Sequence variants of a minibinder against an McjB C-terminal domain-containing protein

The target was the microcin J25-processing protein McjB C-terminal domain-containing protein from Gammaproteobacteria.

Target sequence, possibly a single domain of the protein: MLKEYVHRFRNALVKAAELESYRLYKLGRWNELNSFPFGSCDIASNFLAMYLKEKAIESKIIWCGNELEQYSSVKSHVWLEVDDKFIDITISQFPEYDNHRIHISKKNSPTMLMEIYKHCKELGHHNYQEREIQLNSASKSG

Starting minibinder sequence: PTPREIFEQRAYLAQFRVIYALADLRLAQARGRKIIRMINGLPPELPDDKDTTPYTPGDVVEATANIKLRERNLAEARAGLIRVPRSQ

Backbone model:
Amino acid sequence: MLKEYVHRFRNALVKAAELESYRLYKLGRWNELNSFPFGSCDIASNFLAMYLKEKAIESKIIWCGNELEQYSSVKSHVWLEVDDKFIDITISQFPEYDNHRIHISKKNSPTMLMEIYKHCKELGHHNYQEREIQLNSASKSG
Amino acid sequence: PTPREIFEQRAYLAQFRVIYALADLRLAQARGRKIIRMINGLPPELPDDKDTTPYTPGDVVEATANIKLRERNLAEARAGLIRVPRSQ
């Protein structure tokens, strides 16, 4: 069920982002989807968390400010943790993963996300945050 | 909150509701395809799907009605999204 929900939601998100009729939605965070998946990790993860919550699946929104040199293409990144899994529907924004639309892994599996997660948690709050679901675009600075 | 922030919140939530409605429609369509496959003696599409339900033509009718409900919900969500940006 989780994998199917994530798959269906990502396809819906991509479809909505492709509809140019939404160009008048350049307000706040709407324009973060204009070049999906680029620049979209925060809004996409937030919307996915909202969707999963309405399906009675709790998630944590993970933000990391990456400093690992082997993953220098990743500056800051946002994804979800659900139970023991990482879920990332914008991982294809990174050149190393441009053919990977959906990432689902156990959080302790040796993946790029696990390495960034572990390192950023060790560095502390300047590099690691668990974020709340945002219900409006006005709070992106906080 | 300012009037601008209120409009942006409405656009943000309306955007989510369109995406939500479209995701639910895709789920309903996938379920309908599964039921039709299994009535015709085919396994579910996903290898980890262990469903062995002996689906009936009545299940096809119910799945079709649910698809139409989700189509109406999507149309309503799209109408709400269009009104938010142009009326603000």

Nothing here rests on binding measurements, as every structure and outcome was predicted by computation.

Round 1 made two mutations in the binder, A to D at position 23 and I to V at position 82. A23, on helix 1, sat against target F9 and Y51, while I82, on helix 2, had no consistent contact with the target. The variant ranked far lower than the start, which remained the working design. No reliable bound structure emerged. The likeliest cause was a charged aspartate pushed against two aromatic rings where a methyl group had fitted, although the mutations were not tested separately.

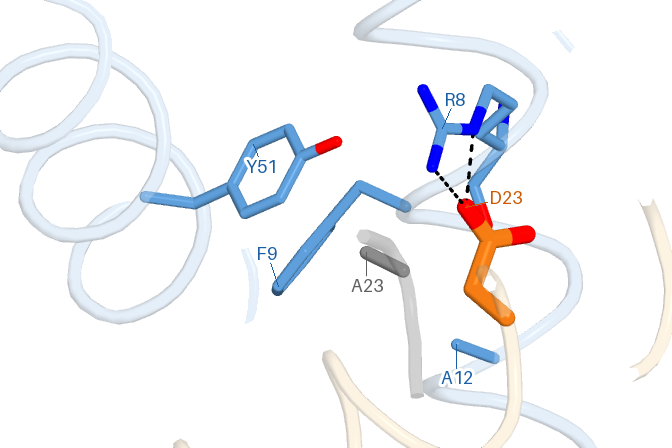
A to D at position 23, with the old side chain in gray, the new one in orange, and target R8, F9, A12 and Y51 in blue. These views use one predicted model apiece and draw its polar contacts as dashes; the text counts only contacts that most of the models share.

Round 2 changed R to M at position 31, a helix 1 site with no lasting hold on the target. The result was expected to be a much weaker binder and was dropped. It could not be placed on the target with confidence, and the contacts did not explain why.

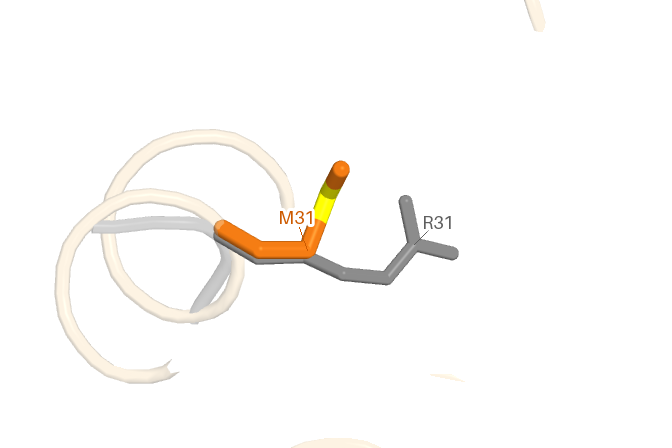
R to M at position 31, overlaid on the working design's pose, with no target residue near enough to draw.

Round 3 tried I to Y at position 19 on helix 1, where the isoleucine nestled among target F9, A12, L13 and F47. This ranked far lower, so isoleucine stayed. The prediction gave no dependable binding mode. Tyrosine is longer and ends in a polar hydroxyl, and this hydrophobic pocket probably could not accommodate it.

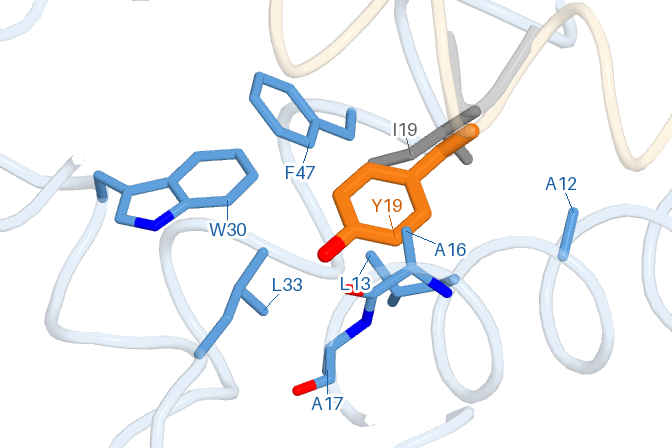
I to Y at position 19, overlaid on the working design's pose, with target residues including A12, L13, W30 and F47.

In round 4, the mutation was Q to L at position 15 on helix 1. The glutamine had rested on target W30 and F47. The variant ranked higher and became the working design. Leucine touched the same two rings, while binder F7 gained contact with target L27 and binder E8 formed hydrogen bonds to the side chain and backbone of target S137. A nonpolar side chain suits aromatic neighbours, but the benefit may also have come from how the nearby helix settled in this particular design.

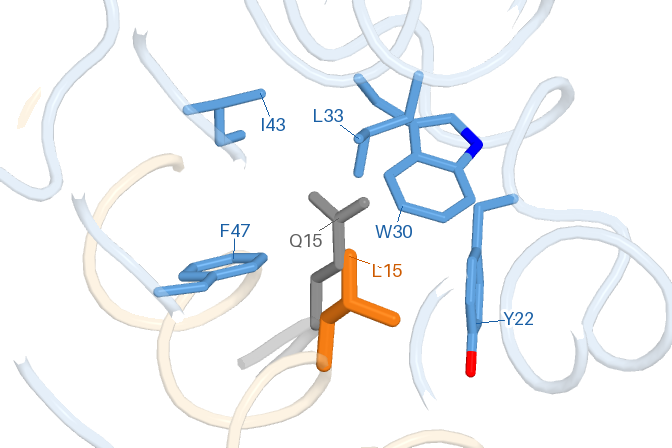
Q to L at position 15, among target Y22, W30, L33, I43 and F47.

Round 5 introduced Q to R at position 9, early in helix 1, where glutamine lay against target L135. The ranking barely moved, and the mutation was not kept. Arginine also lay against L135, suggesting that the carbon stem of either side chain served and the charge added little.

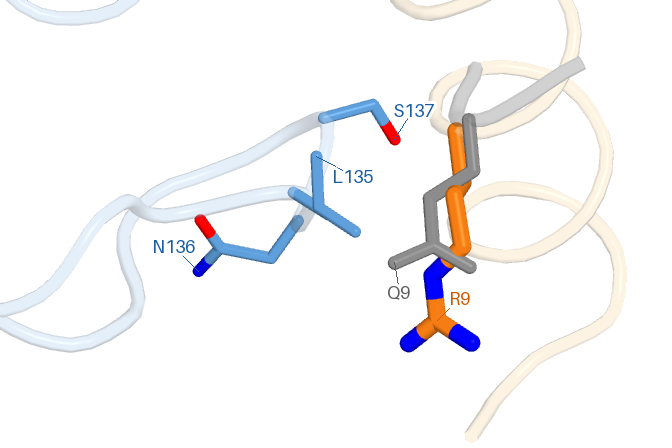
Q to R at position 9, beside target L135, N136 and S137.

Round 6 changed D to V at position 24 on helix 1. The aspartate made a hydrogen bond to target Y51 and a salt bridge with target K55. A far weaker binder was predicted, and the working design kept its aspartate. The variant had no convincing bound arrangement. Valine's side chain can make neither interaction, so their loss was the probable cause.

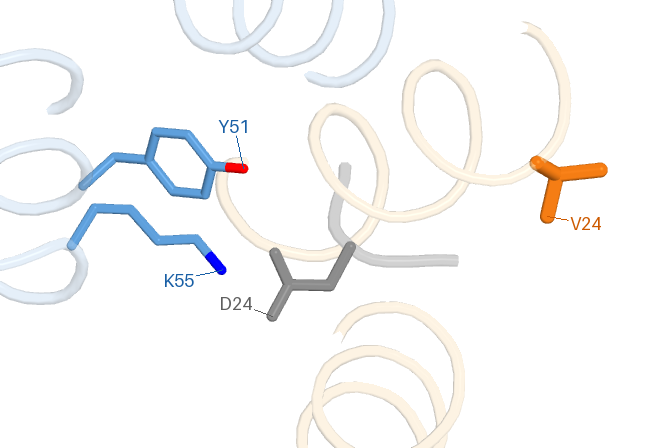
D to V at position 24, overlaid on the working design's pose, with target Y51 and K55.

Round 7 tested R to L at position 26 on helix 1, where the arginine only grazed target R8 and K15. This variant was expected to be a stronger binder and was carried forward. Leucine settled against target R8, N11 and A12. It plausibly helped by removing a positive charge from between two positive target residues and supplying a compact nonpolar surface that fitted the target helix.

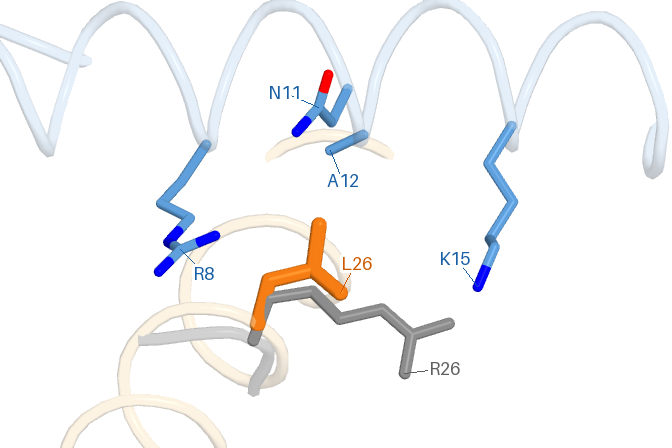
R to L at position 26, facing target R8, N11, A12 and K15.

Round 8 combined E to S at position 8 with V to Q at position 18, both on helix 1. Binder E8 was by then resting on target L27, and V18 on target E20. The pair ranked about level with the working design and was set aside. Serine hydrogen-bonded to target S137 and the backbone of G28, while glutamine only brushed target A16 and W30. Binder Y12 gained hydrogen bonds to target N46 and the Q134 backbone but left target L27 and W30, and binder F7 also lost target L27. The polar gains may have been offset by the lost packing.

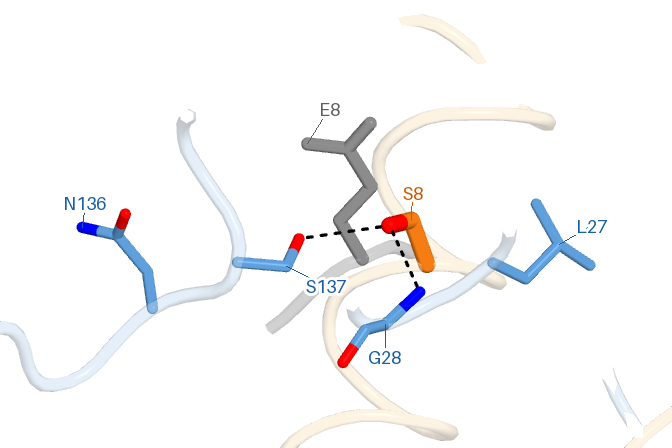
E to S at position 8, near target L27, G28, N136 and S137.

Round 9 changed P to A at position 85 on helix 2, where proline made glancing contact with target Y25. The alanine version ranked higher and took over as the working design. A85 leaned on target L27, while binder Y12 moved off that residue and hydrogen-bonded to target N46 and the backbone of Q134. Proline restricts the backbone and lacks an amide hydrogen, so removing it may have let the end of the helix sit more comfortably.

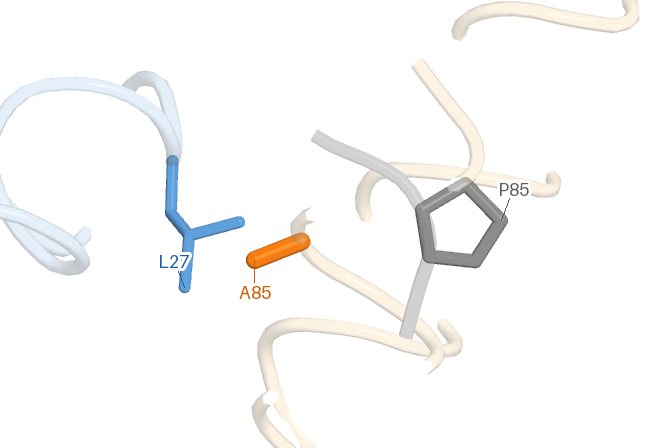
P to A at position 85, next to target L27.

Round 10 was a reversal, L to Q at position 15. At this stage the leucine contacted target W30, L33 and F47. Predicted binding was essentially unchanged, and leucine was retained. Glutamine lay against target L24, W30 and F47. Both residues could evidently cover the two rings, so leucine's earlier advantage seemed to depend on the rest of the design.

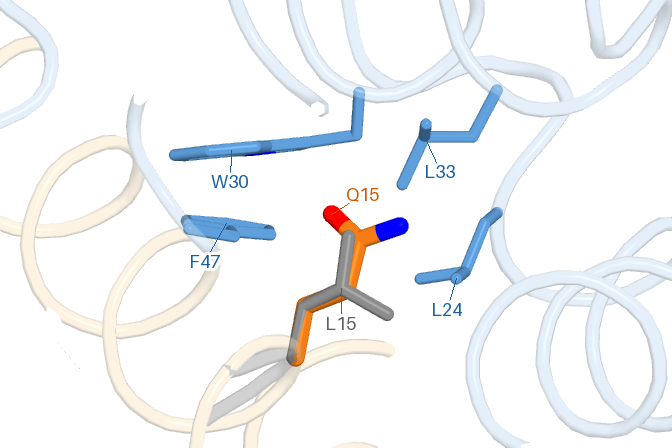
L to Q at position 15, among target L24, W30, L33 and F47.

Round 11 tried A to V at position 11, a helix 1 residue touching target L27. The variant ranked about the same, and alanine stayed. Valine met that same leucine and nothing new, so its extra bulk was apparently tolerated without being useful.

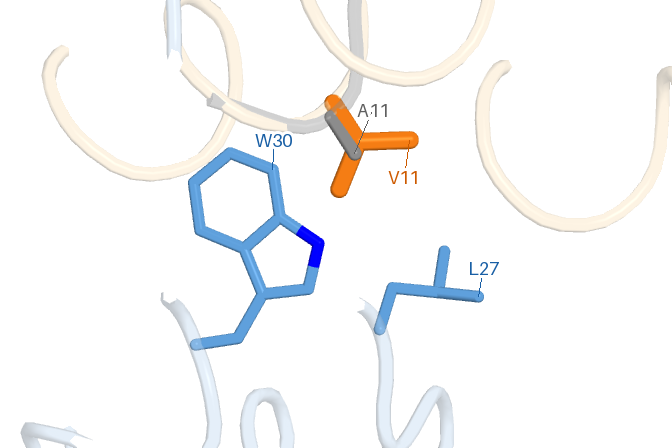
A to V at position 11, with target L27 and W30.

In round 12, the mutation was A to G at position 85, where alanine leaned on target L27. Neither a stronger nor a weaker binder was expected, and the working design stood. Glycine scarcely reached target Y25. Elsewhere, binder I19 gained contact with target A16, binder L81 met target Y25, and binder D48 formed a salt bridge with target K3. Since glycine did about as well as alanine, the gain in round 9 probably owed more to losing proline than to alanine's own contact.

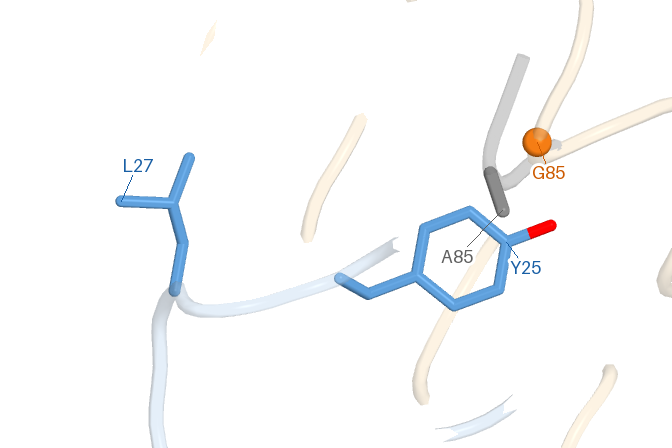
A to G at position 85, near target Y25 and L27.

Round 13 paired Y to A at position 20 with L to D at position 46. Y20, on helix 1, lay against target Y51 and E54, while L46 sat in a loop with no persistent target contact. Together they ranked higher, and both entered the working design. A20 still touched Y51, D46 found no regular partner on the target, and binder F16 now reached target E54. The smaller residue may have eased crowding, or aspartate may have suited the loop better, but neither mutation could be credited alone.

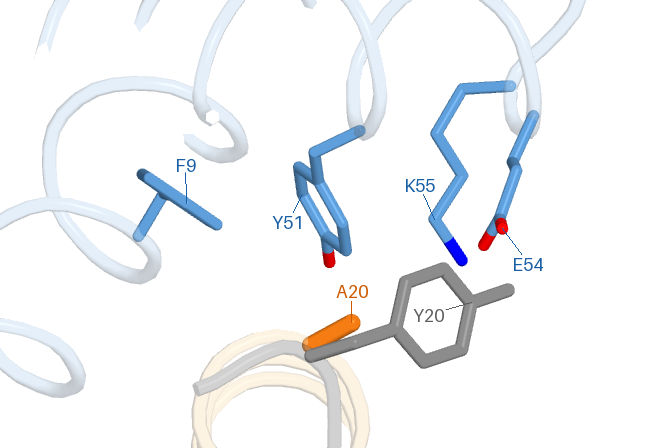
Y to A at position 20, facing target F9, Y51, E54 and K55.

Round 14 made two helix 1 mutations, F to L at position 16 and L to Q at position 27. Binder F16 spanned target F9, F47, M50, Y51 and E54, and binder L27 lay along target E4, Y5 and R8. The combination ranked far lower and was discarded. L16 reached only F47 and M50, and Q27 only R8. Binder Y12 shifted to target R29, giving up its hydrogen bonds to N46 and Q134, and binder Q9 lost target N136. Reduced nonpolar coverage at both mutated sites was the likely reason, with the share of each unknown.

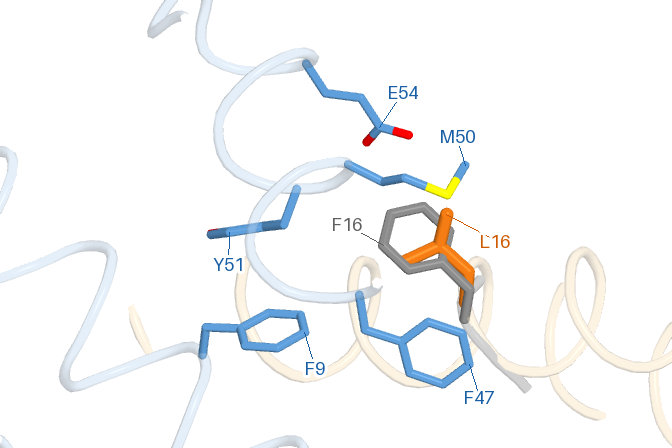
F to L at position 16, among target F9, F47, M50, Y51 and E54.

Round 15 changed Q to M at position 88, the binder's C-terminal residue, which lightly touched target L24 and Y25. There was no appreciable change in rank, so glutamine remained. Methionine rested on target L27, but a contact from a presumably mobile chain end may have been worth little.

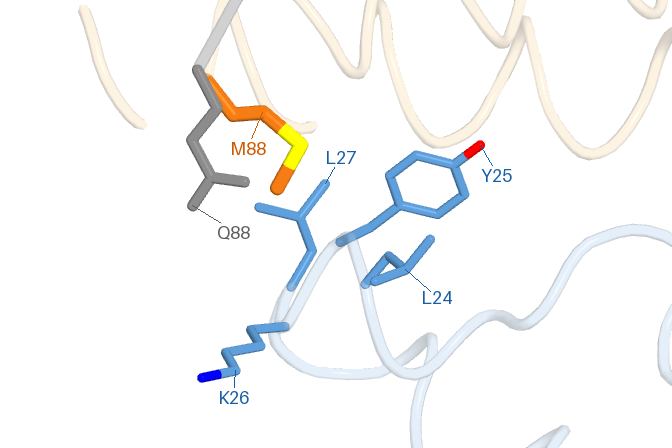
Q to M at position 88, beside target L24, Y25, K26 and L27.

Round 16 tested Y to R at position 12 on helix 1. The tyrosine contacted target W30, F47, L135 and N136, and hydrogen-bonded to N46 and the backbone of Q134. The variant was expected to bind about equally well and was not adopted. Arginine formed a salt bridge with target E32, hydrogen-bonded to the S137 backbone, and lay against I43, F47, L135 and A138. Binder L22 and R78 also picked up target A16 and E20, respectively. One long side chain with a polar tip seemed able to replace another by finding different partners.

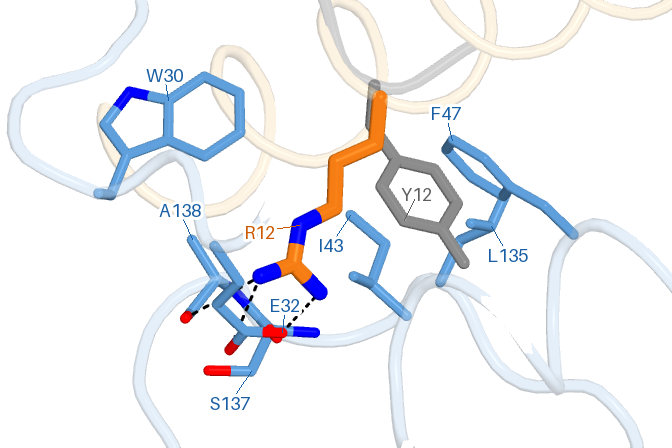
Y to R at position 12, with target residues including E32, I43, F47, L135 and S137.

The best design overall was the one from round 13, which ranked far higher than the start and had a confidently predicted interface. It carried Q to L at position 15, Y to A at position 20, R to L at position 26, L to D at position 46 and P to A at position 85.

Final sequence: PTPREIFEQRAYLALFRVIAALADLLLAQARGRKIIRMINGLPPEDPDDKDTTPYTPGDVVEATANIKLRERNLAEARAGLIRVARSQ

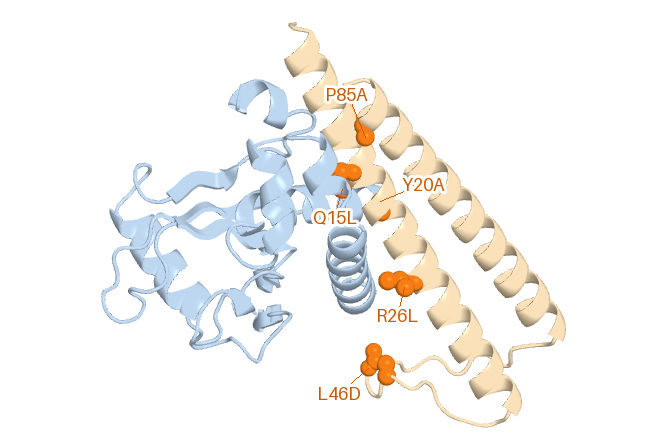
The whole final complex, with the target in pale blue, the binder in pale orange and side chains that differ from the start as orange spheres.

Taken together, the predictions favored a binder whose first helix laid a closely fitted, mostly nonpolar face over target F9, A12, F47 and Y51. On the binder, that meant a large aromatic residue at position 16, an aliphatic one at 19, a small one at 23, and leucines at 26 and 27 beside target R8. The evidence for 16, 23 and 27 came only from paired mutations, as did the support for alanine at 20 with aspartate at 46.

Around that core, the predictions favored aspartate at binder position 24 to engage target Y51 and K55. Position 12 accepted tyrosine or arginine, each combining packing with hydrogen bonding, and position 15 took leucine or, in a later design, glutamine. Alanine or glycine served at 85. The choices to avoid were tyrosine at 19, valine in place of the acid at 24, arginine at 26, proline at 85, and probably a charge at 23 or reduced nonpolar surface at 16 and 27. Arginine at 31 was also worth keeping, although no target contact accounted for it.